The target is a RidA family protein.

Target sequence: MIPPTYHAYPFDAAFSEAVILDGLIYLSGHIGDDDDGHLAQGFDAEVHQMMANVAASLARFDRPLTALVSVKIILTNMNMRERFETLFATYFDGSPLPACTIFGAAALALEAAVEIECIAKL

Starting minibinder sequence: MSEERRRRRRYRFRALLIALSLAGDKSLEDIAAVALRVEDGLLRITAIFRDGSSQSIPLPGSPELAEEQAEFFREEIAR

Here is the predicted structure of the unmutated complex.
């Protein structure tokens, strides 16, 4: 049995950016913040920035977004579920979509409207 | 801009180019050009591969930041 590998962020953080175990990549949650730590303005912008952040994290392991096998989507307003689903599908363009759970939370970091938790195939 | 911040931007730029390459089943060596366009409040980064195919990813850009982001990506390409 190969032990998990723990991959730190390039900055001080209280948790790993990713953990690899058994051919899977477990990513920490992502929101739509930019390189300066500012949240993108507006729901659609948050989704696009968030997905770009996930793509950048997966690129560290030479994996594309189509390597995602499971996602959890956390919204602070469930009325945005259908809009999220429309935007999310555009990132897969005919490729299989990952398993998906969408649920509500009272709040997210930086007052984000959306957060994603990802598991990808290494 | 601080050296640390400049390093983080370079790291992210390279990661996005790798992500675009992977989306097209390509490598960084397959990139012939990178196009940067501001459309509908988004900065769209397009990698154009040597076989003529392309891959794009949208980034949200405020009007204030869109030109700065585009300039940073252009500087990294010109290296």
């Amino acid at each position: 049995m190969i032990p998990p590998t723990y991959h730190a962020y390039p900055f001080d953080a209280a948790f790993s950016e990713a953990v690899i175990l058994d051919g899977l990549i477990y990513l920490s949650g992502h929101i739509g913040d930019d390189d300066d730590g500012h949240l993108a303005q507006g729901f659609d912008a948050e989704v696009h920035q968030m997905m770009a952040n996930v793509a950048a994290s997966l690129a560290r392991f030479d994996r594309p977004l189509t390597a995602l096998v499971s996602v959890k989507i956390i919204l602070t307003n469930m009325n945005m579920r259908e809009r999220f689903e429309t935007l999310f599908a555009t990132y897969f363009d005919g490729s299989p979509l990952p398993a998906c759970t969408i649920f509500g939370a009272a709040a997210l970091a930086l007052e984000a409207a959306v957060e994603i938790e990802c598991i990808a195939k290494l | 801009m601080s050296e640390e911040r400049r390093r983080r931007r370079r790291y992210r730029f390279r990661a996005l180019l790798i992500a675009l390459s992977l989306a097209g089943d390509k490598s960084l060596e397959d990139i012939a050009a990178v196009a940067l366009r501001v459309e509908d409040g988004l900065l769209r980064i397009t990698a154009i591969f040597r076989d003529g195919s392309s891959q794009s990813i949208p980034l949200p850009g405020s009007p204030e930041l869109a030109e700065e982001q585009a300039e940073f990506f252009r500087e990294e390409i010109a290296r």

All structures and binding outcomes here are computed predictions, not measurements.

The first candidate carries p.Ala19Lys in the binder's first helix, a swap predicted to hurt binding. A small methyl group gives way to a long, charged side chain. Neither version can be placed reliably on the target, so contacts cannot explain the loss. The starting design remains the parent sequence, on which new swaps are made.

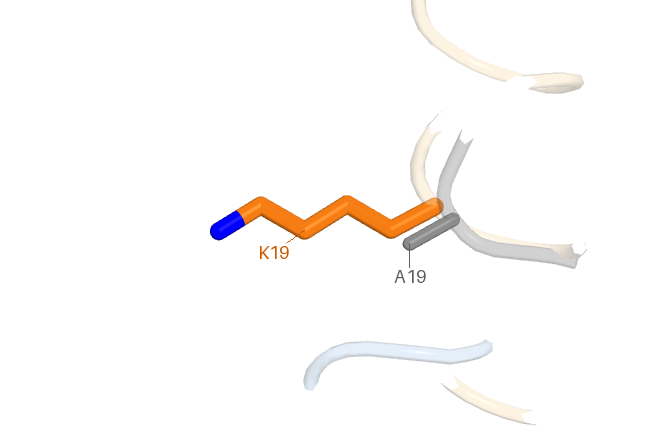
In this overlay of the old binder on the new pose for p.Ala19Lys, the old side chain is gray and the new one orange, while target residues, blue in close-ups, are too distant to draw. Only one of the repeated predictions is pictured each time, with dashes for its possible hydrogen bonds; only those that persist from model to model count as bonds in the text.

Within the same helix, p.Arg12Leu decreases the binder's predicted affinity. It trades a positive charge and hydrogen-bond donors for a hydrophobic branch, but without a dependable pose we cannot tell which difference matters. Arg12 stays.

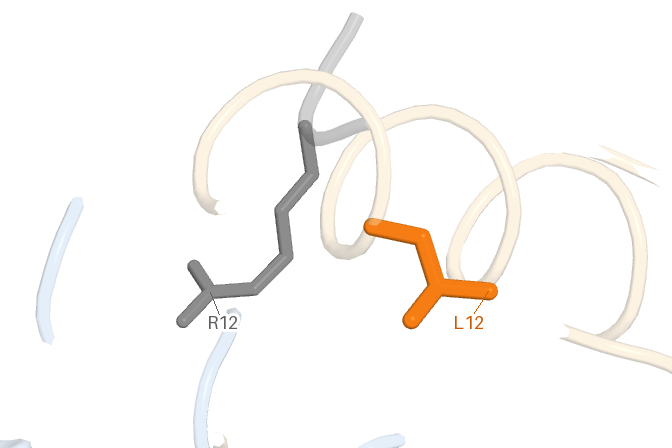
The p.Arg12Leu site is shown with the old binder laid onto the new pose and no target residue near enough to draw.

For p.Leu59Phe, in the binder's third strand, modelled binding is lower. The side chain stays hydrophobic but becomes larger and aromatic. The docking is uncertain before and after, and the swap is dropped.

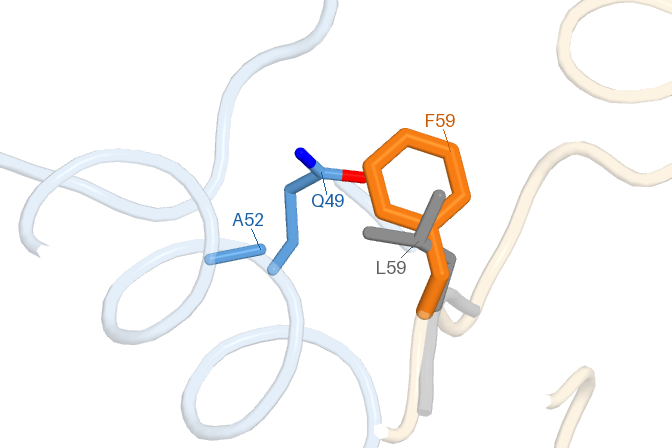
The p.Leu59Phe swap appears beside target Gln49 and Ala52.

Following p.Gly24Met, in the first helix, predicted binding is reduced. Glycine permits backbone shapes that methionine disfavors, which might matter here, though there are no trustworthy contacts to consult. The parent sequence keeps Gly24.

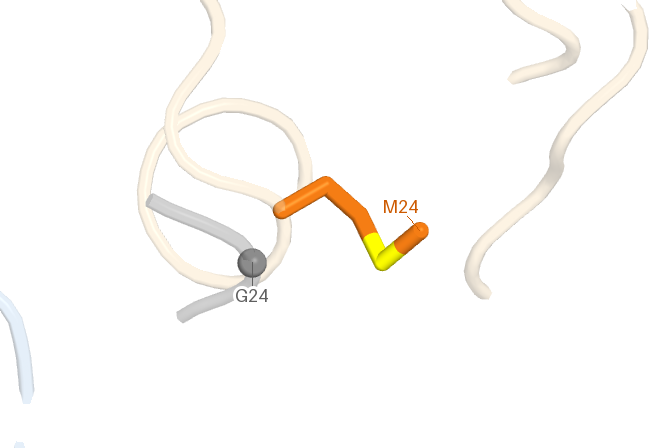
This view of p.Gly24Met has no target residue within drawing range.

The p.Ile57Phe variant is expected to bind about as well as the parent sequence. An aromatic ring at this third-strand position leaves the binder's placement unresolved, and it is not adopted.

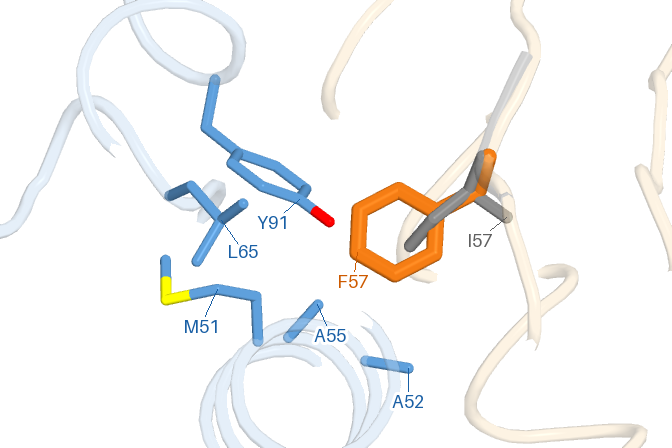
The p.Ile57Phe swap is drawn with target Met51, Ala52, Ala55, Leu65 and Tyr91.

In the first helix, p.Leu16Met seems, by prediction, to hurt binding. Methionine is about as large as leucine but unbranched and more flexible. Neither complex is modelled well enough to reveal a cause, and Leu16 stays.

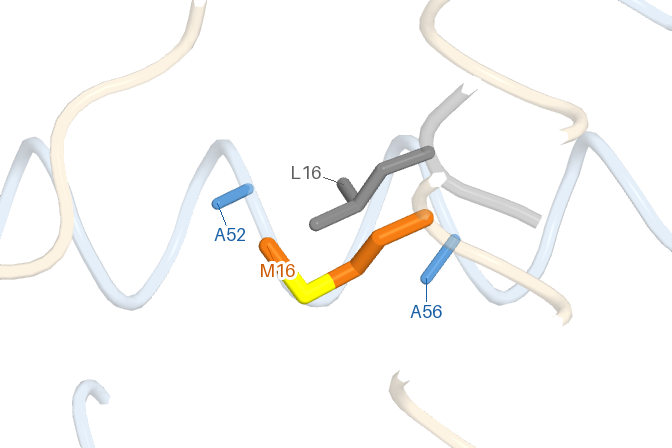
Target Ala52 and Ala56 accompany the p.Leu16Met swap.

Within the binder's second helix, p.Ala78Arg leaves computed affinity essentially unchanged. The added positive charge brings no convincing binding arrangement, so the parent sequence stands.

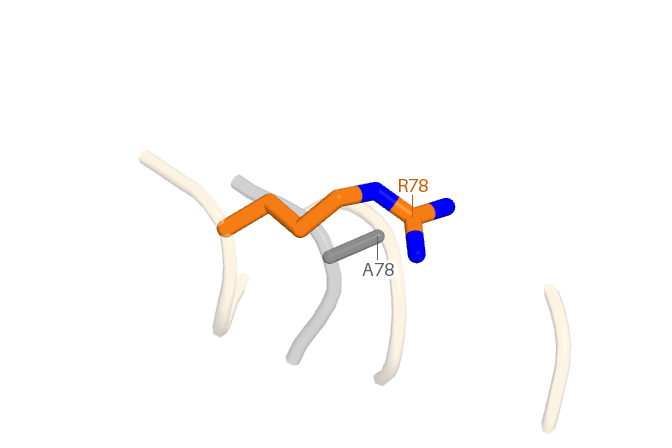
For p.Ala78Arg, the old binder is superimposed on the new pose, with no target residue close enough to show.

For p.Arg9Ala, in the first helix, predicted binding is lower. Shortening arginine removes a charge that could pair with an acidic target residue, although the uncertain pose makes that only a guess. Arg9 is retained.

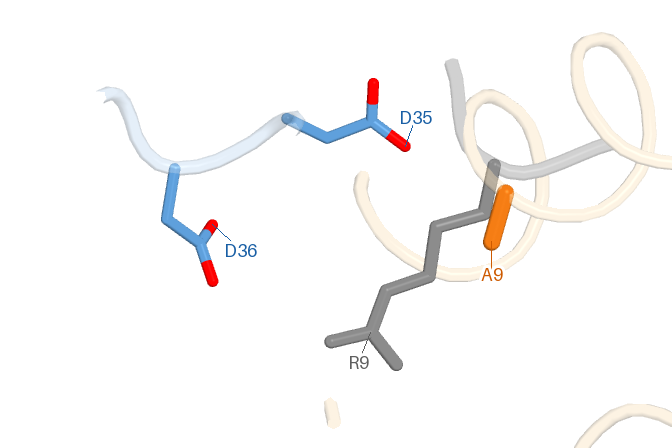
The p.Arg9Ala swap is shown with target Asp35 and Asp36.

Following p.Leu16Phe and p.Leu22Ala together, modelled binding is reduced. One swap adds bulk to the first helix and the other removes it. With simultaneous changes and no reliable contacts, neither can be singled out, and both are discarded.

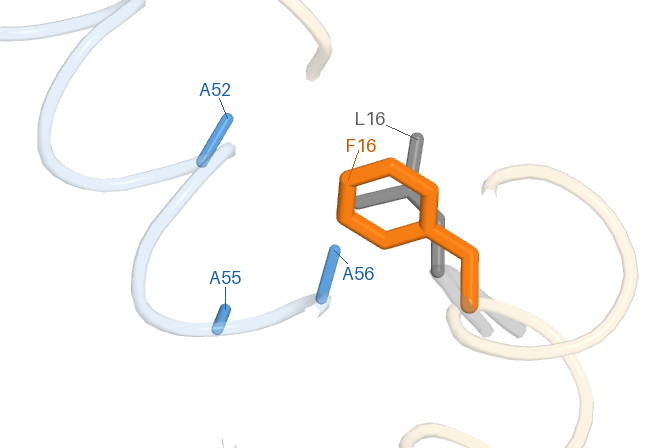
The p.Leu16Phe swap appears with target Ala52, Ala55 and Ala56.

The p.Ile18Lys variant is predicted to bind far better, and the binder now takes up a well-defined position on the target. From the first helix, binder Lys18 forms a salt bridge with target Asp62, donates a hydrogen bond to the backbone of target Ala59, and rests against both residues. Lysine suits this spot, where a target helix gives way to a loop: its hydrocarbon stem can pack while its charged tip reaches oxygen atoms. Isoleucine can make neither polar interaction with its side chain, which plausibly explains the gain. This candidate becomes the parent sequence.

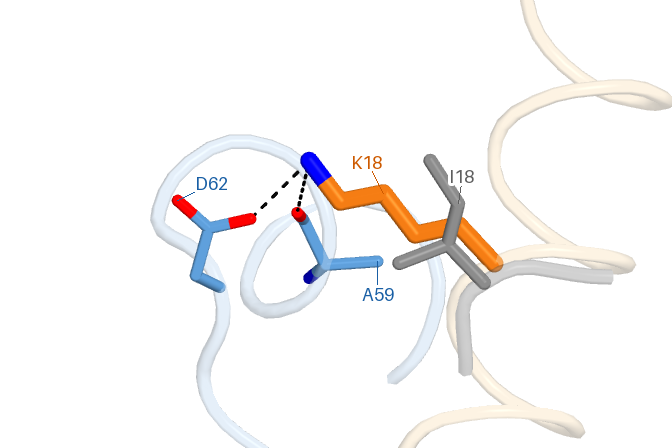
The p.Ile18Lys swap is drawn beside target Ala59 and Asp62.

In the third strand, p.Leu59Gln appears to help predicted binding greatly. Binder Leu59 lies against target Ala52, whereas Gln59 only grazes target His48, Gln49 and Ala52. Such light contacts do not explain so large a gain. A polar side chain may suit this position better, or let the strand settle differently. That would fit the earlier loss with phenylalanine, although that candidate lacked Lys18. Gln59 joins Lys18 in the parent sequence.

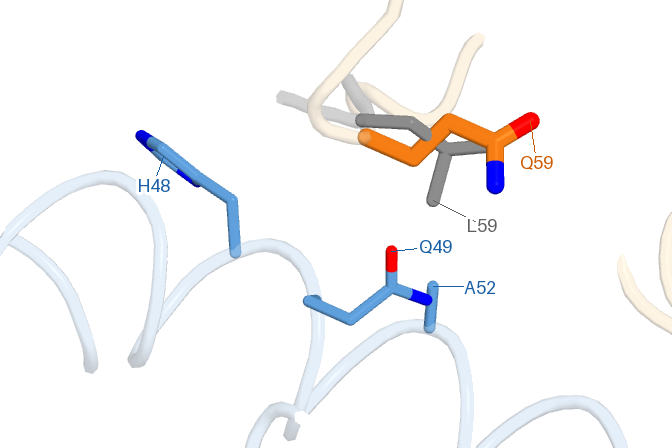
Target His48, Gln49 and Ala52 are shown with p.Leu59Gln.

Within the first helix, p.Ala15Met makes no clear difference to predicted affinity. Binder Ala15 touches target Ala56, and the longer methionine extends that contact to target Ala59 and Arg60. Covering more surface is no guarantee of improvement, perhaps because holding a flexible side chain still has its own cost. The parent sequence is unchanged.

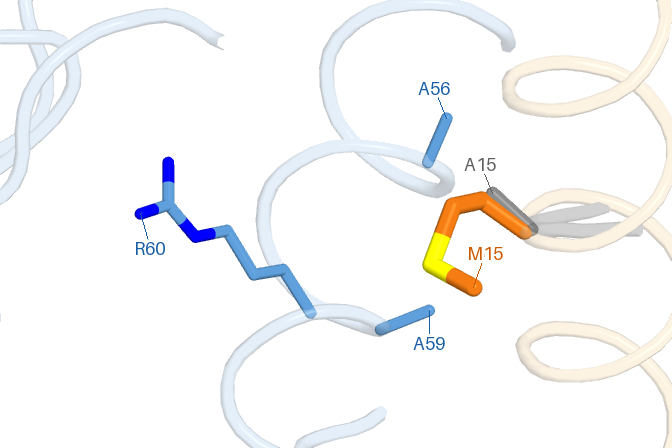
The p.Ala15Met swap appears alongside target Ala56, Ala59 and Arg60.

For p.Arg5Gln combined with p.Ala15Met, computed binding is higher. Binder Met15 again lies against target Ala56, Ala59 and Arg60. Earlier in the same helix, Arg5 packs against target Asp36 and forms a salt bridge with it, while Gln5 only brushes it. Since methionine alone makes little difference, the gain seems to need Gln5, either by itself or in partnership with Met15. Losing a salt bridge does not explain an improvement, but glutamine might ease charge repulsion in this arginine-rich stretch of the binder. Both swaps enter the parent sequence.

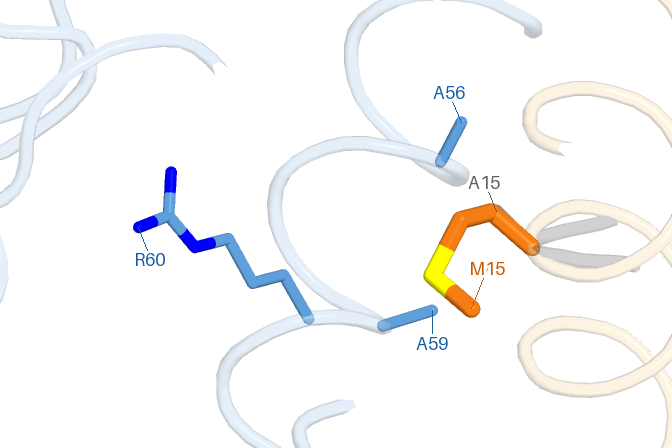
The p.Ala15Met swap of this pair is drawn with target Ala56, Ala59 and Arg60.

Following p.Phe13Trp and p.Pro60Lys, predicted binding is sharply reduced. In the first helix, binder Phe13 has no lasting contact with the target, whereas Trp13 touches target Asp35 and hydrogen-bonds to it. In the third strand, binder Pro60 nestles against target Ala40, Ala45, His48 and Gln49, but Lys60 merely skims Gln49. Binder Leu42 also gains contact with target Ala45. The lost proline packing may outweigh these additions, though this candidate cannot separate the two swaps. Neither is kept.

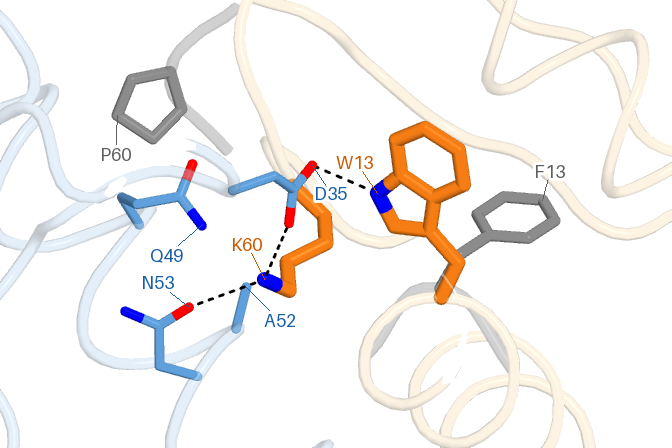
The p.Pro60Lys and p.Phe13Trp swaps are shown with target Asp35, Gln49, Ala52 and Asn53, the old binder laid onto the new pose.

The variant with p.Pro58Ile and p.Leu65Tyr is expected to bind far worse. Binder Pro58, in the third strand, contacts target His48 and Tyr91, while isoleucine retains only His48. Binder Leu42 loses its own contact with target His48, and binder position 65, in the second helix, makes no consistent target contact with either side chain. Proline rings often pack well against aromatic rings, so disruption of this patch is a reasonable inference, but tyrosine could also disturb the binder's fold. Both swaps are dropped.

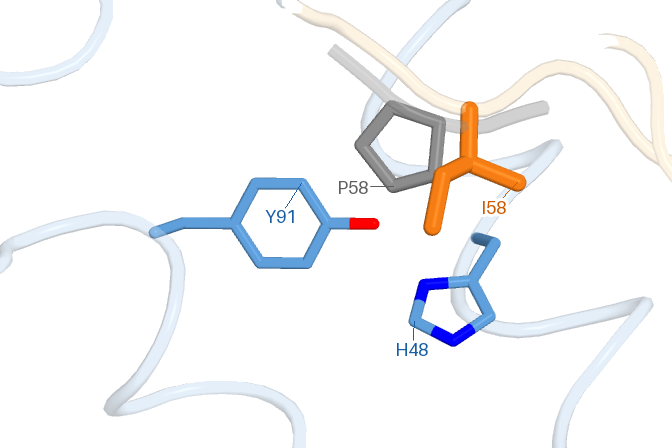
Target His48 and Tyr91 are drawn with p.Pro58Ile.

On its own, p.Pro60Lys is predicted to hurt binding. Binder Lys60 contacts target Asp34, Leu39, Ala40 and Gln49, with a salt bridge to Asp34 and a backbone hydrogen bond to Gln49, and binder Leu42 again reaches target Ala45. However, proline's contacts with target Ala45 and His48 are gone. Its compact, rigid ring apparently offers more than the new polar interactions do. The loss is smaller than with the earlier pair, suggesting that Trp13 adds to the damage there. Pro60 stays.

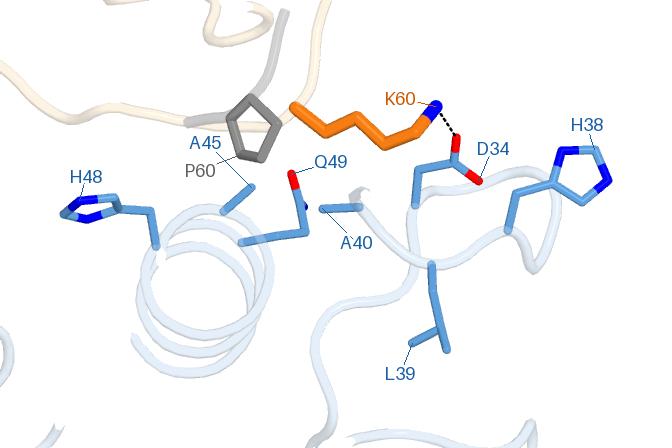
The p.Pro60Lys swap appears among target Asp34, His38, Leu39, Ala40, Ala45, His48 and Gln49.

Within a binder loop, p.Ser27Thr leaves modelled affinity about the same. Neither residue keeps in contact with the target, so the extra methyl group probably has little to act on. The parent sequence retains Ser27.

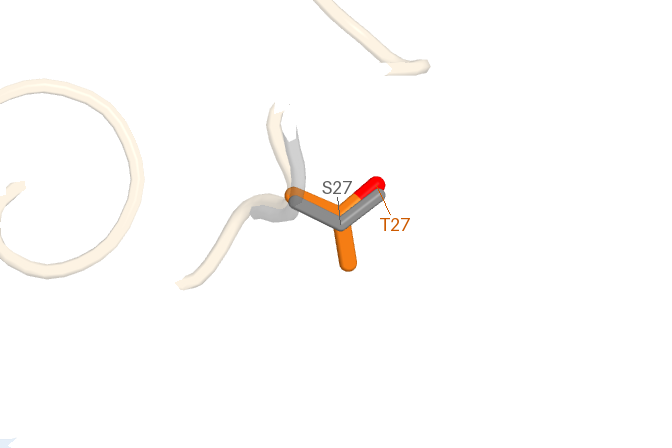
The p.Ser27Thr site is shown with no target residue near enough to include.

The best design overall carries p.Arg5Gln, p.Ala15Met, p.Ile18Lys and p.Leu59Gln. It is predicted to bind far better than the starting design, through a confidently modelled interface.

Final sequence: MSEEQRRRRRYRFRMLLKALSLAGDKSLEDIAAVALRVEDGLLRITAIFRDGSSQSIPQPGSPELAEEQAEFFREEIAR

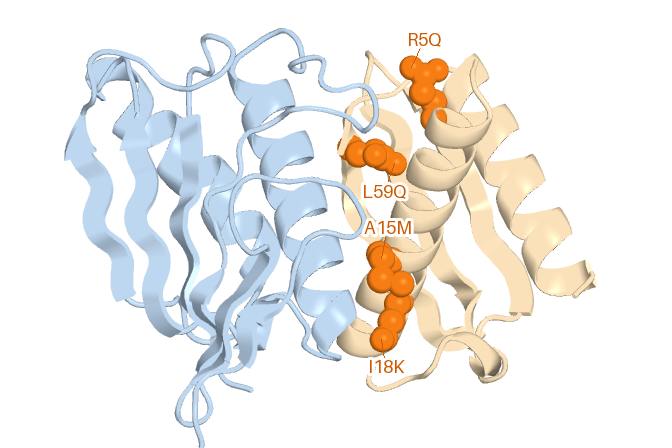
The whole final complex shows the target in pale blue and the binder in pale orange, with side chains that differ from the start as orange spheres.

Against this target, the predictions favor a binder helix with positive charges flanking hydrophobic packing. The clearest case is lysine at binder position 18, which reaches target Asp62 and the backbone of Ala59. Toward the helix's other end, binder Arg8, Arg9 and Arg12 engage the target's acidic Asp35 and Asp36 loop, and Arg12 also hydrogen-bonds to target Asn53. Binder Met15, Leu16, Ala19 and Leu22 cover the target's alanine-rich stripe of Ala52, Ala55, Ala56 and Ala59. Alongside, binder Pro58, Pro60 and Leu42 gather around target His48. Glutamine is favored at binder position 59 and, in the company of Met15, at position 5, despite scant contact at either.

The predictions argue against replacing Pro60 with lysine and, less directly, against disturbing Pro58. Removing Arg9 or Arg12, charging position 19, or putting methionine at 16 or 24 or phenylalanine at 59 also fares poorly, though only the starting design is tested with those swaps. Extra contacts or salt bridges do not by themselves improve predicted binding, so weigh each against the packing it displaces.